# Tuning a nanobody against an ADP-ribosyltransferase

The target, an ADP-ribosyltransferase: MTTWWHGGRFPADGLLIPQPMMRSGRPGDGWVYITSERDLAATYAATLRGAWLMQVEPVGDIEPDPESRLDTSFRCRSARVLRRYTLSRAELEQRRAVMASLGITP

The starting nanobody: QVQLVESGGGLVQAGGSLRLSCAASGFTVSTSTMAWFRRAPGKEREFVAAILSFGGRTFYTDSVKGRFTISRDHAKNTVSLQMNSLRPEDTAVYYCATVDLSSLTKYWGQGTRVTVSA

A model of the two together, with the target as the first chain:
């Protein structure tokens, strides 16, 4: 059984749906992105302001993320939030520092 | 177990182009970002470009924006740096880097030398 994770803003009704505008400023592509790697989702959550680490259940079919060759990155049309977590200050700082050391800032 | 191998460096005249590649192996390590850094003679390593593996967002240092493009090749599990309109000040050893997100340990390649002649 695969545990699925998402790093992002918490949806008010507990259902993640595709966003109309991606963080890059591009129009949304109709997908919710999920991963089996907690550490990947936690790092993504650390790079967004006001973001949560969420354990999710995909609704309907899932498919590989076409922009990633990681066998842990997938997408679905919607996902139900099962639990949400606030990263500790220490974990947030560690993940932000390591990402900043690679040129990535929030 | 993570290994990074850069290739594609060489000698090129100013105004020319080169394409660098970074091949990653050791897929038991979670990677969220691949980045390129460079070190010119007598200088410290500096950030050039990065691409997030989740979501595909790209980042560039100001001096290379519009000239360099970082991209992924899904078939080969590689990240590339297309360098156009090269200038003598782009002369450096170029390194790719990643991080293991579980241990937060950074990994570096051996580097590939790029020389841009006037």
């Amino acid at each position: 059984m695969t545990t699925w994770w998402h790093g992002g803003r918490f949806p008010a009704d507990g259902l993640l749906i595709p966003q109309p505008m991606m963080r890059s400023g591009r129009p949304g592509d109709g997908w919710v992105y999920i991963t089996s790697e907690r550490d990947l989702a936690a790092t993504y959550a650390a790079t967004l302001r006001g973001a949560w680490l969420m354990q999710v259940e995909p609704v309907g079919d899932i498919e590989p993320d076409p922009e990633s060759r990681l066998d842990t990155s997938f997408r679905c049309r919607s996902a139900r939030v099962l639990r949400r977590y606030t990263l500790s200050r220490a974990e947030l700082e560690q993940r932000r520092a390591v990402m900043a050391s690679l040129g990535i800032t929030p | 177990q993570v290994q990074l191998v850069e290739s594609g460096g060489g000698l090129v005249q100013a105004g020319g182009s080169l394409r660098l590649s970074c091949a990653a192996s050791g897929f038991t390590v979670s990677t969220s970002t691949m980045a390129w850094f460079r070190r010119a003679p007598g200088k410290e390593r500096e950030f050039v470009a990065a691409i997030l593996s989740f979501g595909g967002r790209t980042f560039y240092t100001d001096s290379v924006k519009g000239r360099f493009t970082i991209s992924r090749d899904h078939a080969k599990n590689t990240v590339s740096l297309q360098m156009n309109s090269l200038r003598p000040e782009d002369t450096a050893v170029y390194y790719c880097a990643t991080v293991d997100l579980s241990s937060l340990t950074k990994y570096w390649g051996q580097g590939t030398r790029v020389t841009v002649s006037a």

The site includes the target's helical residues L40, T43, Y44, V98 and L102, and loops around R23, E67 and I104. The nanobody meets it mainly through CDR2, CDR3 and nearby framework. Residues are numbered sequentially along each chain, not by an antibody scheme.

All structures and binding outcomes here are computed, and none has been measured. Each variant is made from the best design so far, called the reference, and compared with it.

## 1. Positions 102 and 106

What happens when the binder swaps S to R at position 102 and K to N at position 106, both in CDR3?

Predicted binding is weaker, so the starting design remains the reference. There, S102 grazes target D39, and K106 lies against target S101 and L102. A shorter asparagine may give up that packing, but the variant has no reliable pose, and neither swap can be singled out.

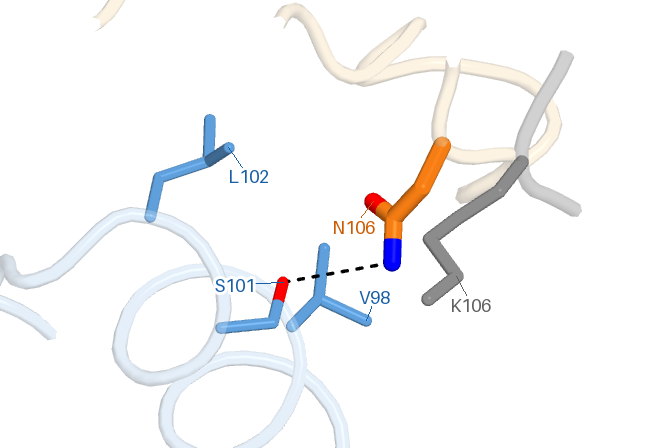
K to N at position 106 beside target V98, S101 and L102, with the old side chain gray, the new one orange and the target blue. Throughout, dashed lines are the polar contacts of just the one model drawn; some don't hold up in repeat predictions, and the text doesn't count them.

## 2. Positions 27 and 55

How does the binder fare with F to R at position 27 in CDR1 and G to H at position 55 in CDR2?

Predicted binding is far stronger, and this variant becomes the reference. G55 only skims target D65, whereas H55 packs against target Y44 and L48 and forms a backbone hydrogen bond with S24. The pose shifts, and binder R57 gains hydrogen bonds to the target backbone at T47 and T105. Position 27 has no consistent target contact before or after, but this variant alone cannot divide the credit.

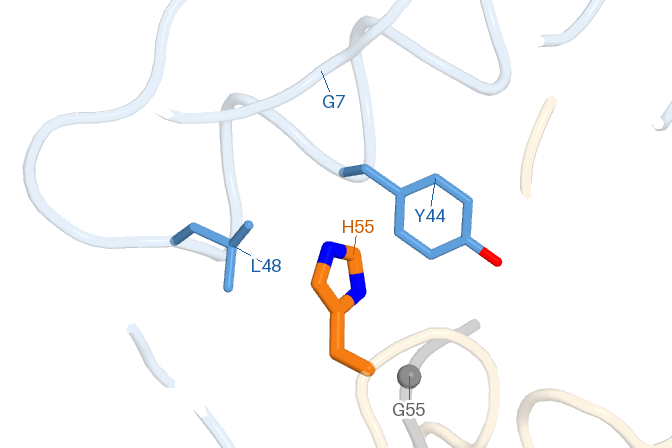
G to H at position 55 near target Y44 and L48, with the old binder overlaid on the new pose.

## 3. Positions 50 and 98

What follows from A to W at position 50 in CDR2 and T to V at position 98 in CDR3?

The pair makes predicted binding far weaker. In the reference, A50 sits against target I104, while T98 hardly reaches target L102. Tryptophan may be too large for the space beside I104, though no dependable pose is available to confirm it.

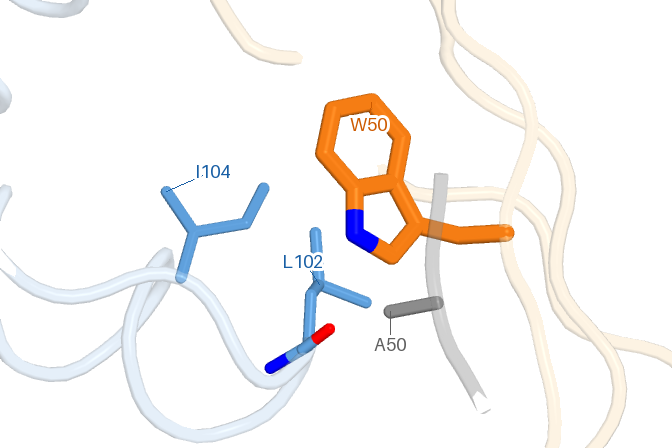
A to W at position 50, with target L102 and I104.

## 4. Position 50

What does A to K at position 50 do?

It weakens predicted binding. Lysine trades alanine's packing against target I104 for a hydrogen bond to that residue's backbone. The pose moves, and binder A35 and F47 lose their packing with target L102. A long, charged side chain seems poorly suited to this nonpolar patch.

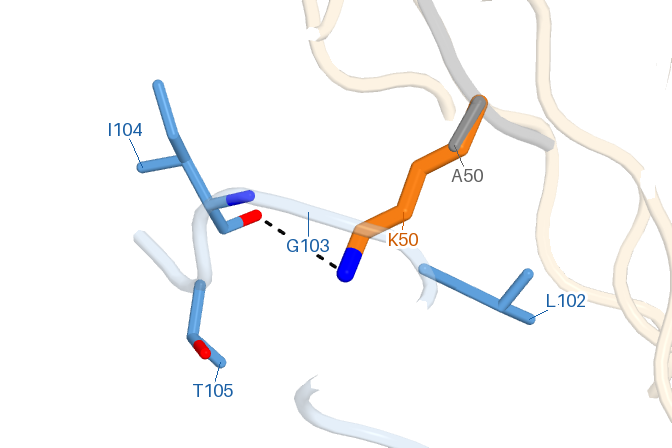
A to K at position 50 near target L102 through T105, with the old binder overlaid on the new pose.

## 5. Position 102

Does S to T at position 102 make a difference?

Yes, predicted binding is weaker. Threonine keeps serine's hydrogen bond to target E37 and also packs against it, while binder K106 loses contact with target V98. These small changes do not clearly explain the result.

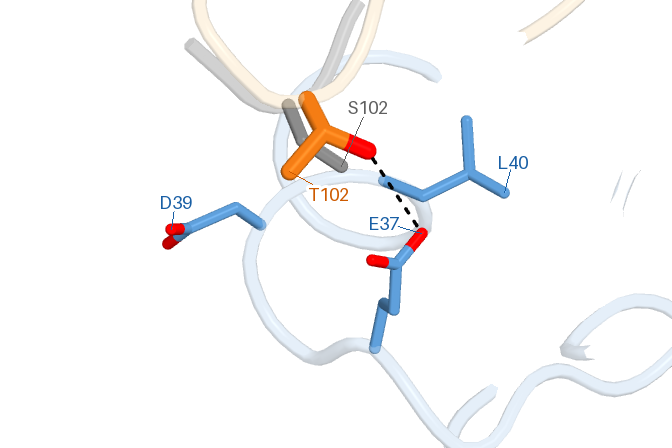
S to T at position 102, with target E37, D39 and L40.

## 6. Positions 55 and 98

How do H to R at position 55 and T to Y at position 98 play out?

Together they give weaker predicted binding. R55 leaves target Y44 and L48 for a salt bridge with D29 and a hydrogen bond to Y33. Binder Y98 finds no lasting contact. The pose shifts, separating binder A35 from target L102 and binder A50 from target I104, losses that may outweigh the new polar contacts.

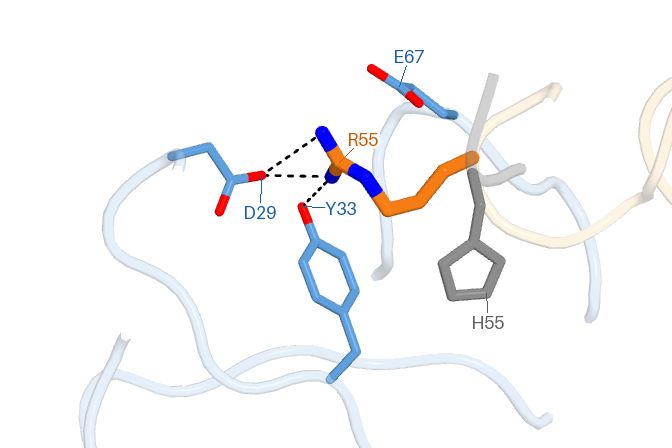
H to R at position 55 near target D29, Y33 and E67, with the old binder overlaid on the new pose.

## 7. Position 104

What is the effect of L to T at position 104 in CDR3?

Predicted binding becomes far weaker. The reference leucine lies along a target helix, against Q94, R95 and V98. Shorter and more polar, threonine probably cannot cover that surface, although the variant cannot be placed with confidence.

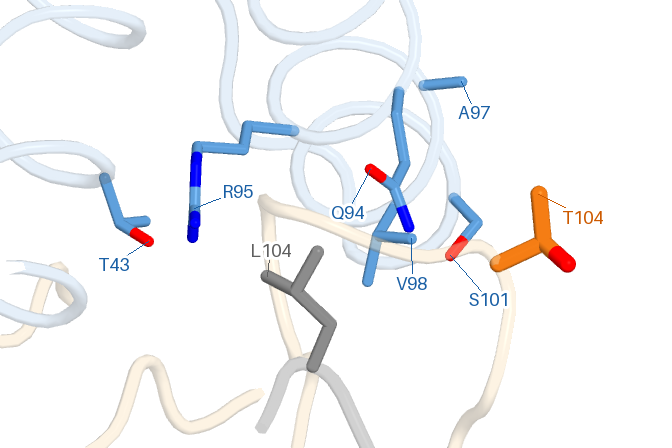
L to T at position 104 near target Q94, R95 and V98, with the variant overlaid on the earlier pose.

## 8. Positions 56 and 99

What comes of G to H at position 56 in CDR2 and V to F at position 99 in CDR3?

The result is weaker predicted binding. Position 56 stays at the fringe of the interface. F99 keeps valine's contact with target L102 and adds V98 and M99, but binder L101 loses its packing with target Y44 and M99 and its backbone hydrogen bond with T43. The ring may be crowding its neighbor.

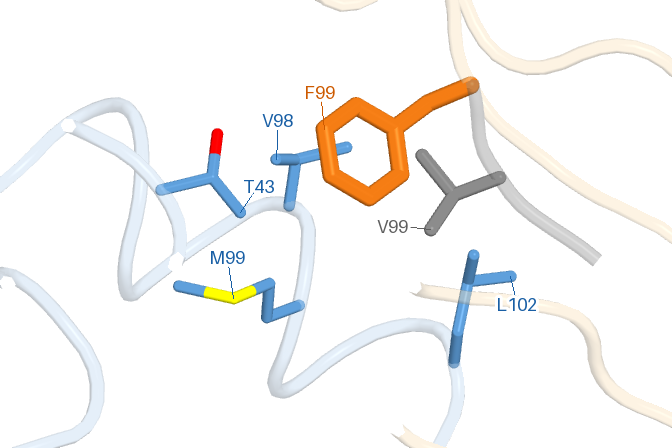
V to F at position 99, with target V98, M99 and L102.

## 9. Position 55

What happens with H to G at position 55, which restores the starting residue?

Predicted binding is about the same, and the reference keeps H55. Glycine gives up the packing against target Y44 and L48 and only brushes S24, so histidine's contacts appear to add little. This variant differs from the start only by R27, which points to that swap as the source of the gain in variant 2. Direct contacts do not explain how it acts.

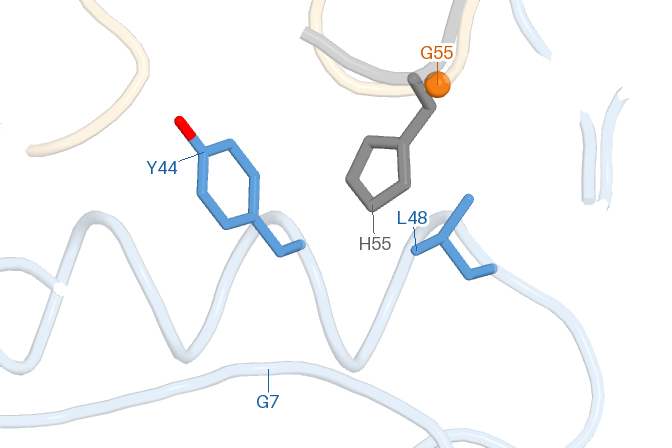
H to G at position 55, with target G7, Y44 and L48.

## 10. Positions 101 and 104

How does CDR3 respond to L to W at position 101 and L to D at position 104?

Predicted binding is much weaker, and no trustworthy pose emerges. In the reference, L101 nestles among target L40, T43, Y44 and M99, while L104 covers target Q94, R95 and V98. Extra bulk at the first position, the cost of burying a charge at the second, or both could be responsible.

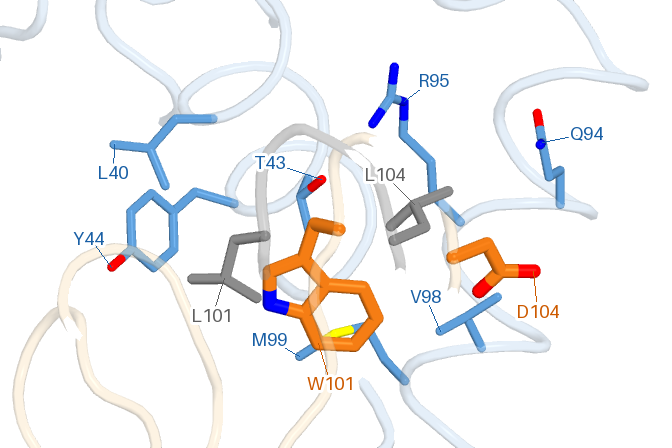
L to W at position 101 and L to D at position 104 near target T43, R95 and V98, with the variant overlaid on the earlier pose.

## 11. Positions 54 and 59

What about F to Y at position 54 with F to D at position 59, both in CDR2?

This variant has far weaker predicted binding. Y54 retains packing with target Y33 and Y44, adds T35 and L40, and hydrogen-bonds to the Y33 backbone. D59, however, nearly loses the contact that phenylalanine makes with target I104. A carboxylate beside that nonpolar residue is a plausible cause, though the swaps are not tested separately.

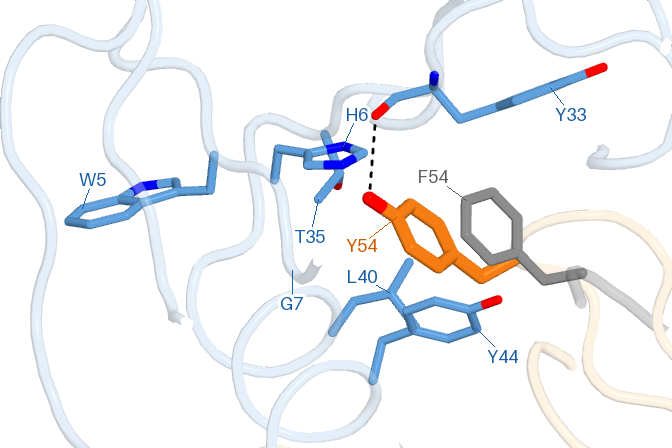
F to Y at position 54, with target Y33, T35, L40 and Y44.

## 12. Position 54

How does F to W at position 54 compare?

Predicted binding comes out weaker. The larger ring still meets target Y33 and Y44 and also reaches H6. Yet binder L101 loses packing with target Y44 and M99 and its backbone hydrogen bond with T43. As in variant 8, added bulk may be unsettling the fit elsewhere.

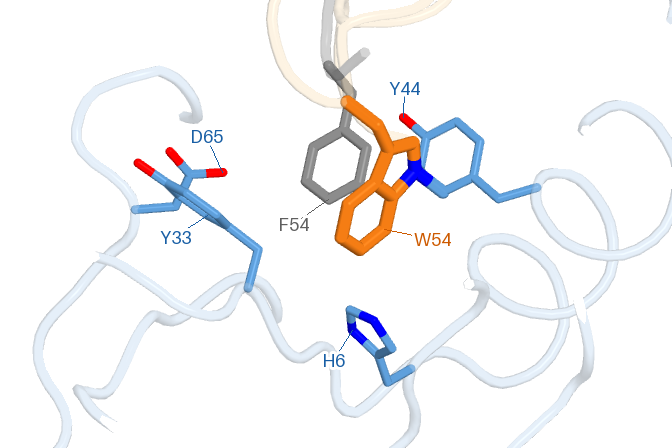
F to W at position 54, with target H6, Y33 and Y44.

## 13. Position 55

What does H to D at position 55 do?

It makes predicted binding far stronger, so the new reference carries R27 and D55. Aspartate packs against target R23 and Y44 and hydrogen-bonds to Y44, while its backbone pairs with that of target S24. Binder L52 and R57 also gain contacts with target T47. A short hydrogen-bond acceptor, negatively charged and close to an arginine, probably suits this spot better than glycine, histidine or arginine.

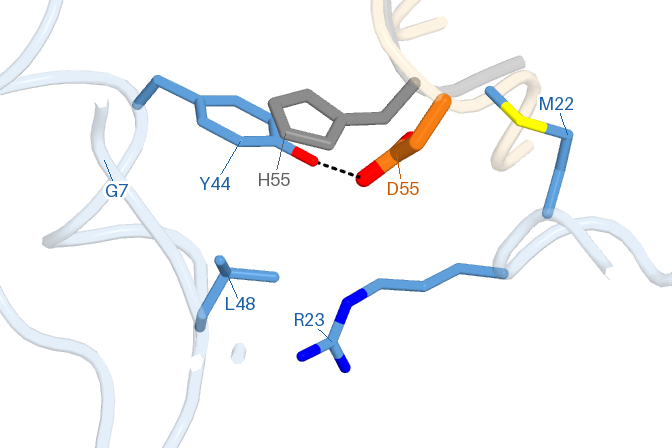
H to D at position 55, with target M22, R23 and Y44.

## 14. Positions 55 and 101

Where do D to T at position 55 and L to W at position 101 lead?

They lead to far weaker predicted binding. T55 scarcely meets target Y44 and lacks aspartate's hydrogen bonds. W101 stays against target T43 and M99 but exchanges L40 for V98, and binder L52 comes away from target Y44 and T47. Either the lost polar contacts or the bulky ring could account for this.

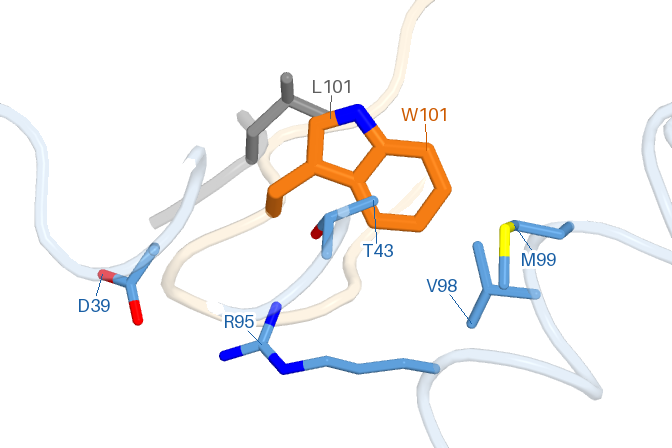
L to W at position 101 near target T43, V98 and M99, with the old binder overlaid on the new pose.

## 15. Positions 30 and 56

What results from S to N at position 30 in CDR1 and G to N at position 56?

Predicted binding weakens. S30 only grazes target E67, whereas N30 packs against target S68 and R69, and binder R27 gains a salt bridge with target E37. Position 56 remains peripheral. The contacts do not explain the loss, though CDR2 may need glycine's flexibility, which variant 8 also removes.

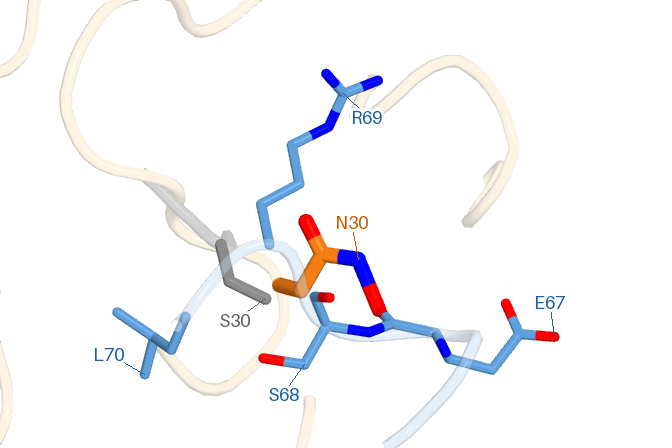
S to N at position 30, with target E67 through L70.

## 16. Position 59

How does the binder take F to T at position 59?

Its predicted binding is weaker. Threonine still touches target I104, adds G103 and hydrogen-bonds to the L102 backbone. However, binder A50 loses target I104, and binder L52 loses target Y44 and T47. The phenyl ring may help seat the rest of CDR2.

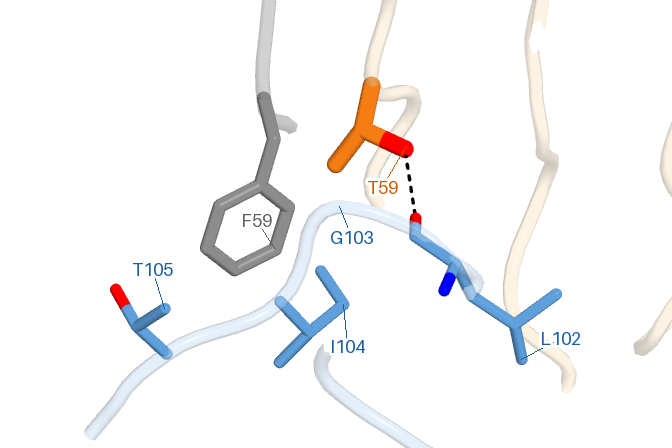
F to T at position 59, with target L102 through T105.

## 17. Positions 52 and 98

What happens with L to F at position 52 in CDR2 and T to F at position 98?

Predicted binding is much weaker, and the reference stands. F52 keeps leucine's contacts with target Y44, T47 and I104 and adds M99, while F98 makes no stable contact. Binder D55 loses its hydrogen bond to target Y44, and binder R57 loses one to target T47. Either ring may be distorting this polar network.

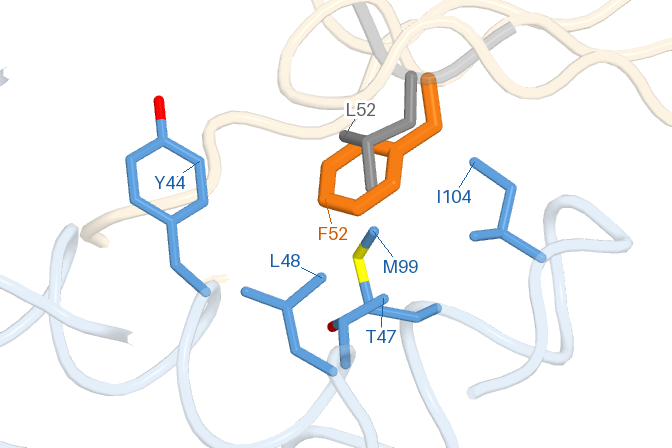
L to F at position 52, with target Y44, T47, M99 and I104.

## What this target wants

The best design is variant 13, with far stronger predicted binding than the start and a confidently modelled interface. It carries F to R at position 27 and G to D at position 55.

Its sequence: QVQLVESGGGLVQAGGSLRLSCAASGRTVSTSTMAWFRRAPGKEREFVAAILSFDGRTFYTDSVKGRFTISRDHAKNTVSLQMNSLRPEDTAVYYCATVDLSSLTKYWGQGTRVTVSA

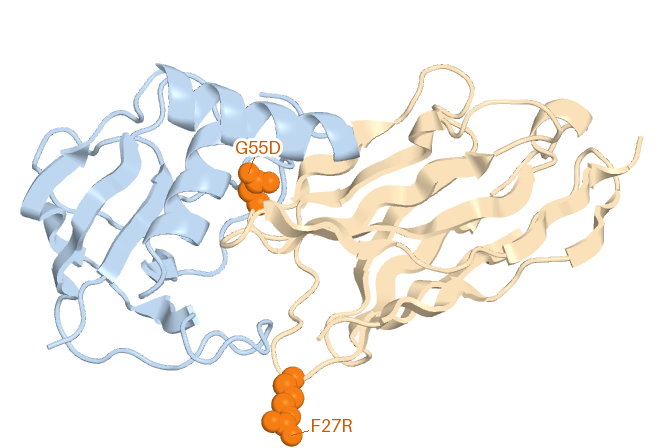
The final complex, with the target pale blue, the binder pale orange and the side chains that differ from the start as orange spheres.

The predictions favor nonpolar cover for target L102, supplied by binder A35, F37, F47 and V99, and for target I104, supplied by binder A50, L52 and F59. Among the residues tried, they prefer a small one at position 50, phenylalanine at 54 and 59, and leucine at 101 and 104 against the target helices.

Beside this core, they favor well-placed polar groups: binder D55 at target R23, S24 and Y44, binder R57 at target T47, binder S102 at target E37 and binder K106 at target S101. Arginine at position 27 appears to help indirectly.

They disfavor extra bulk in the packed core, charged side chains beside target I104 and short polar replacements for binder L104. New contacts alone are a poor guide, since several variants gain them while disturbing existing ones and end with weaker predicted binding.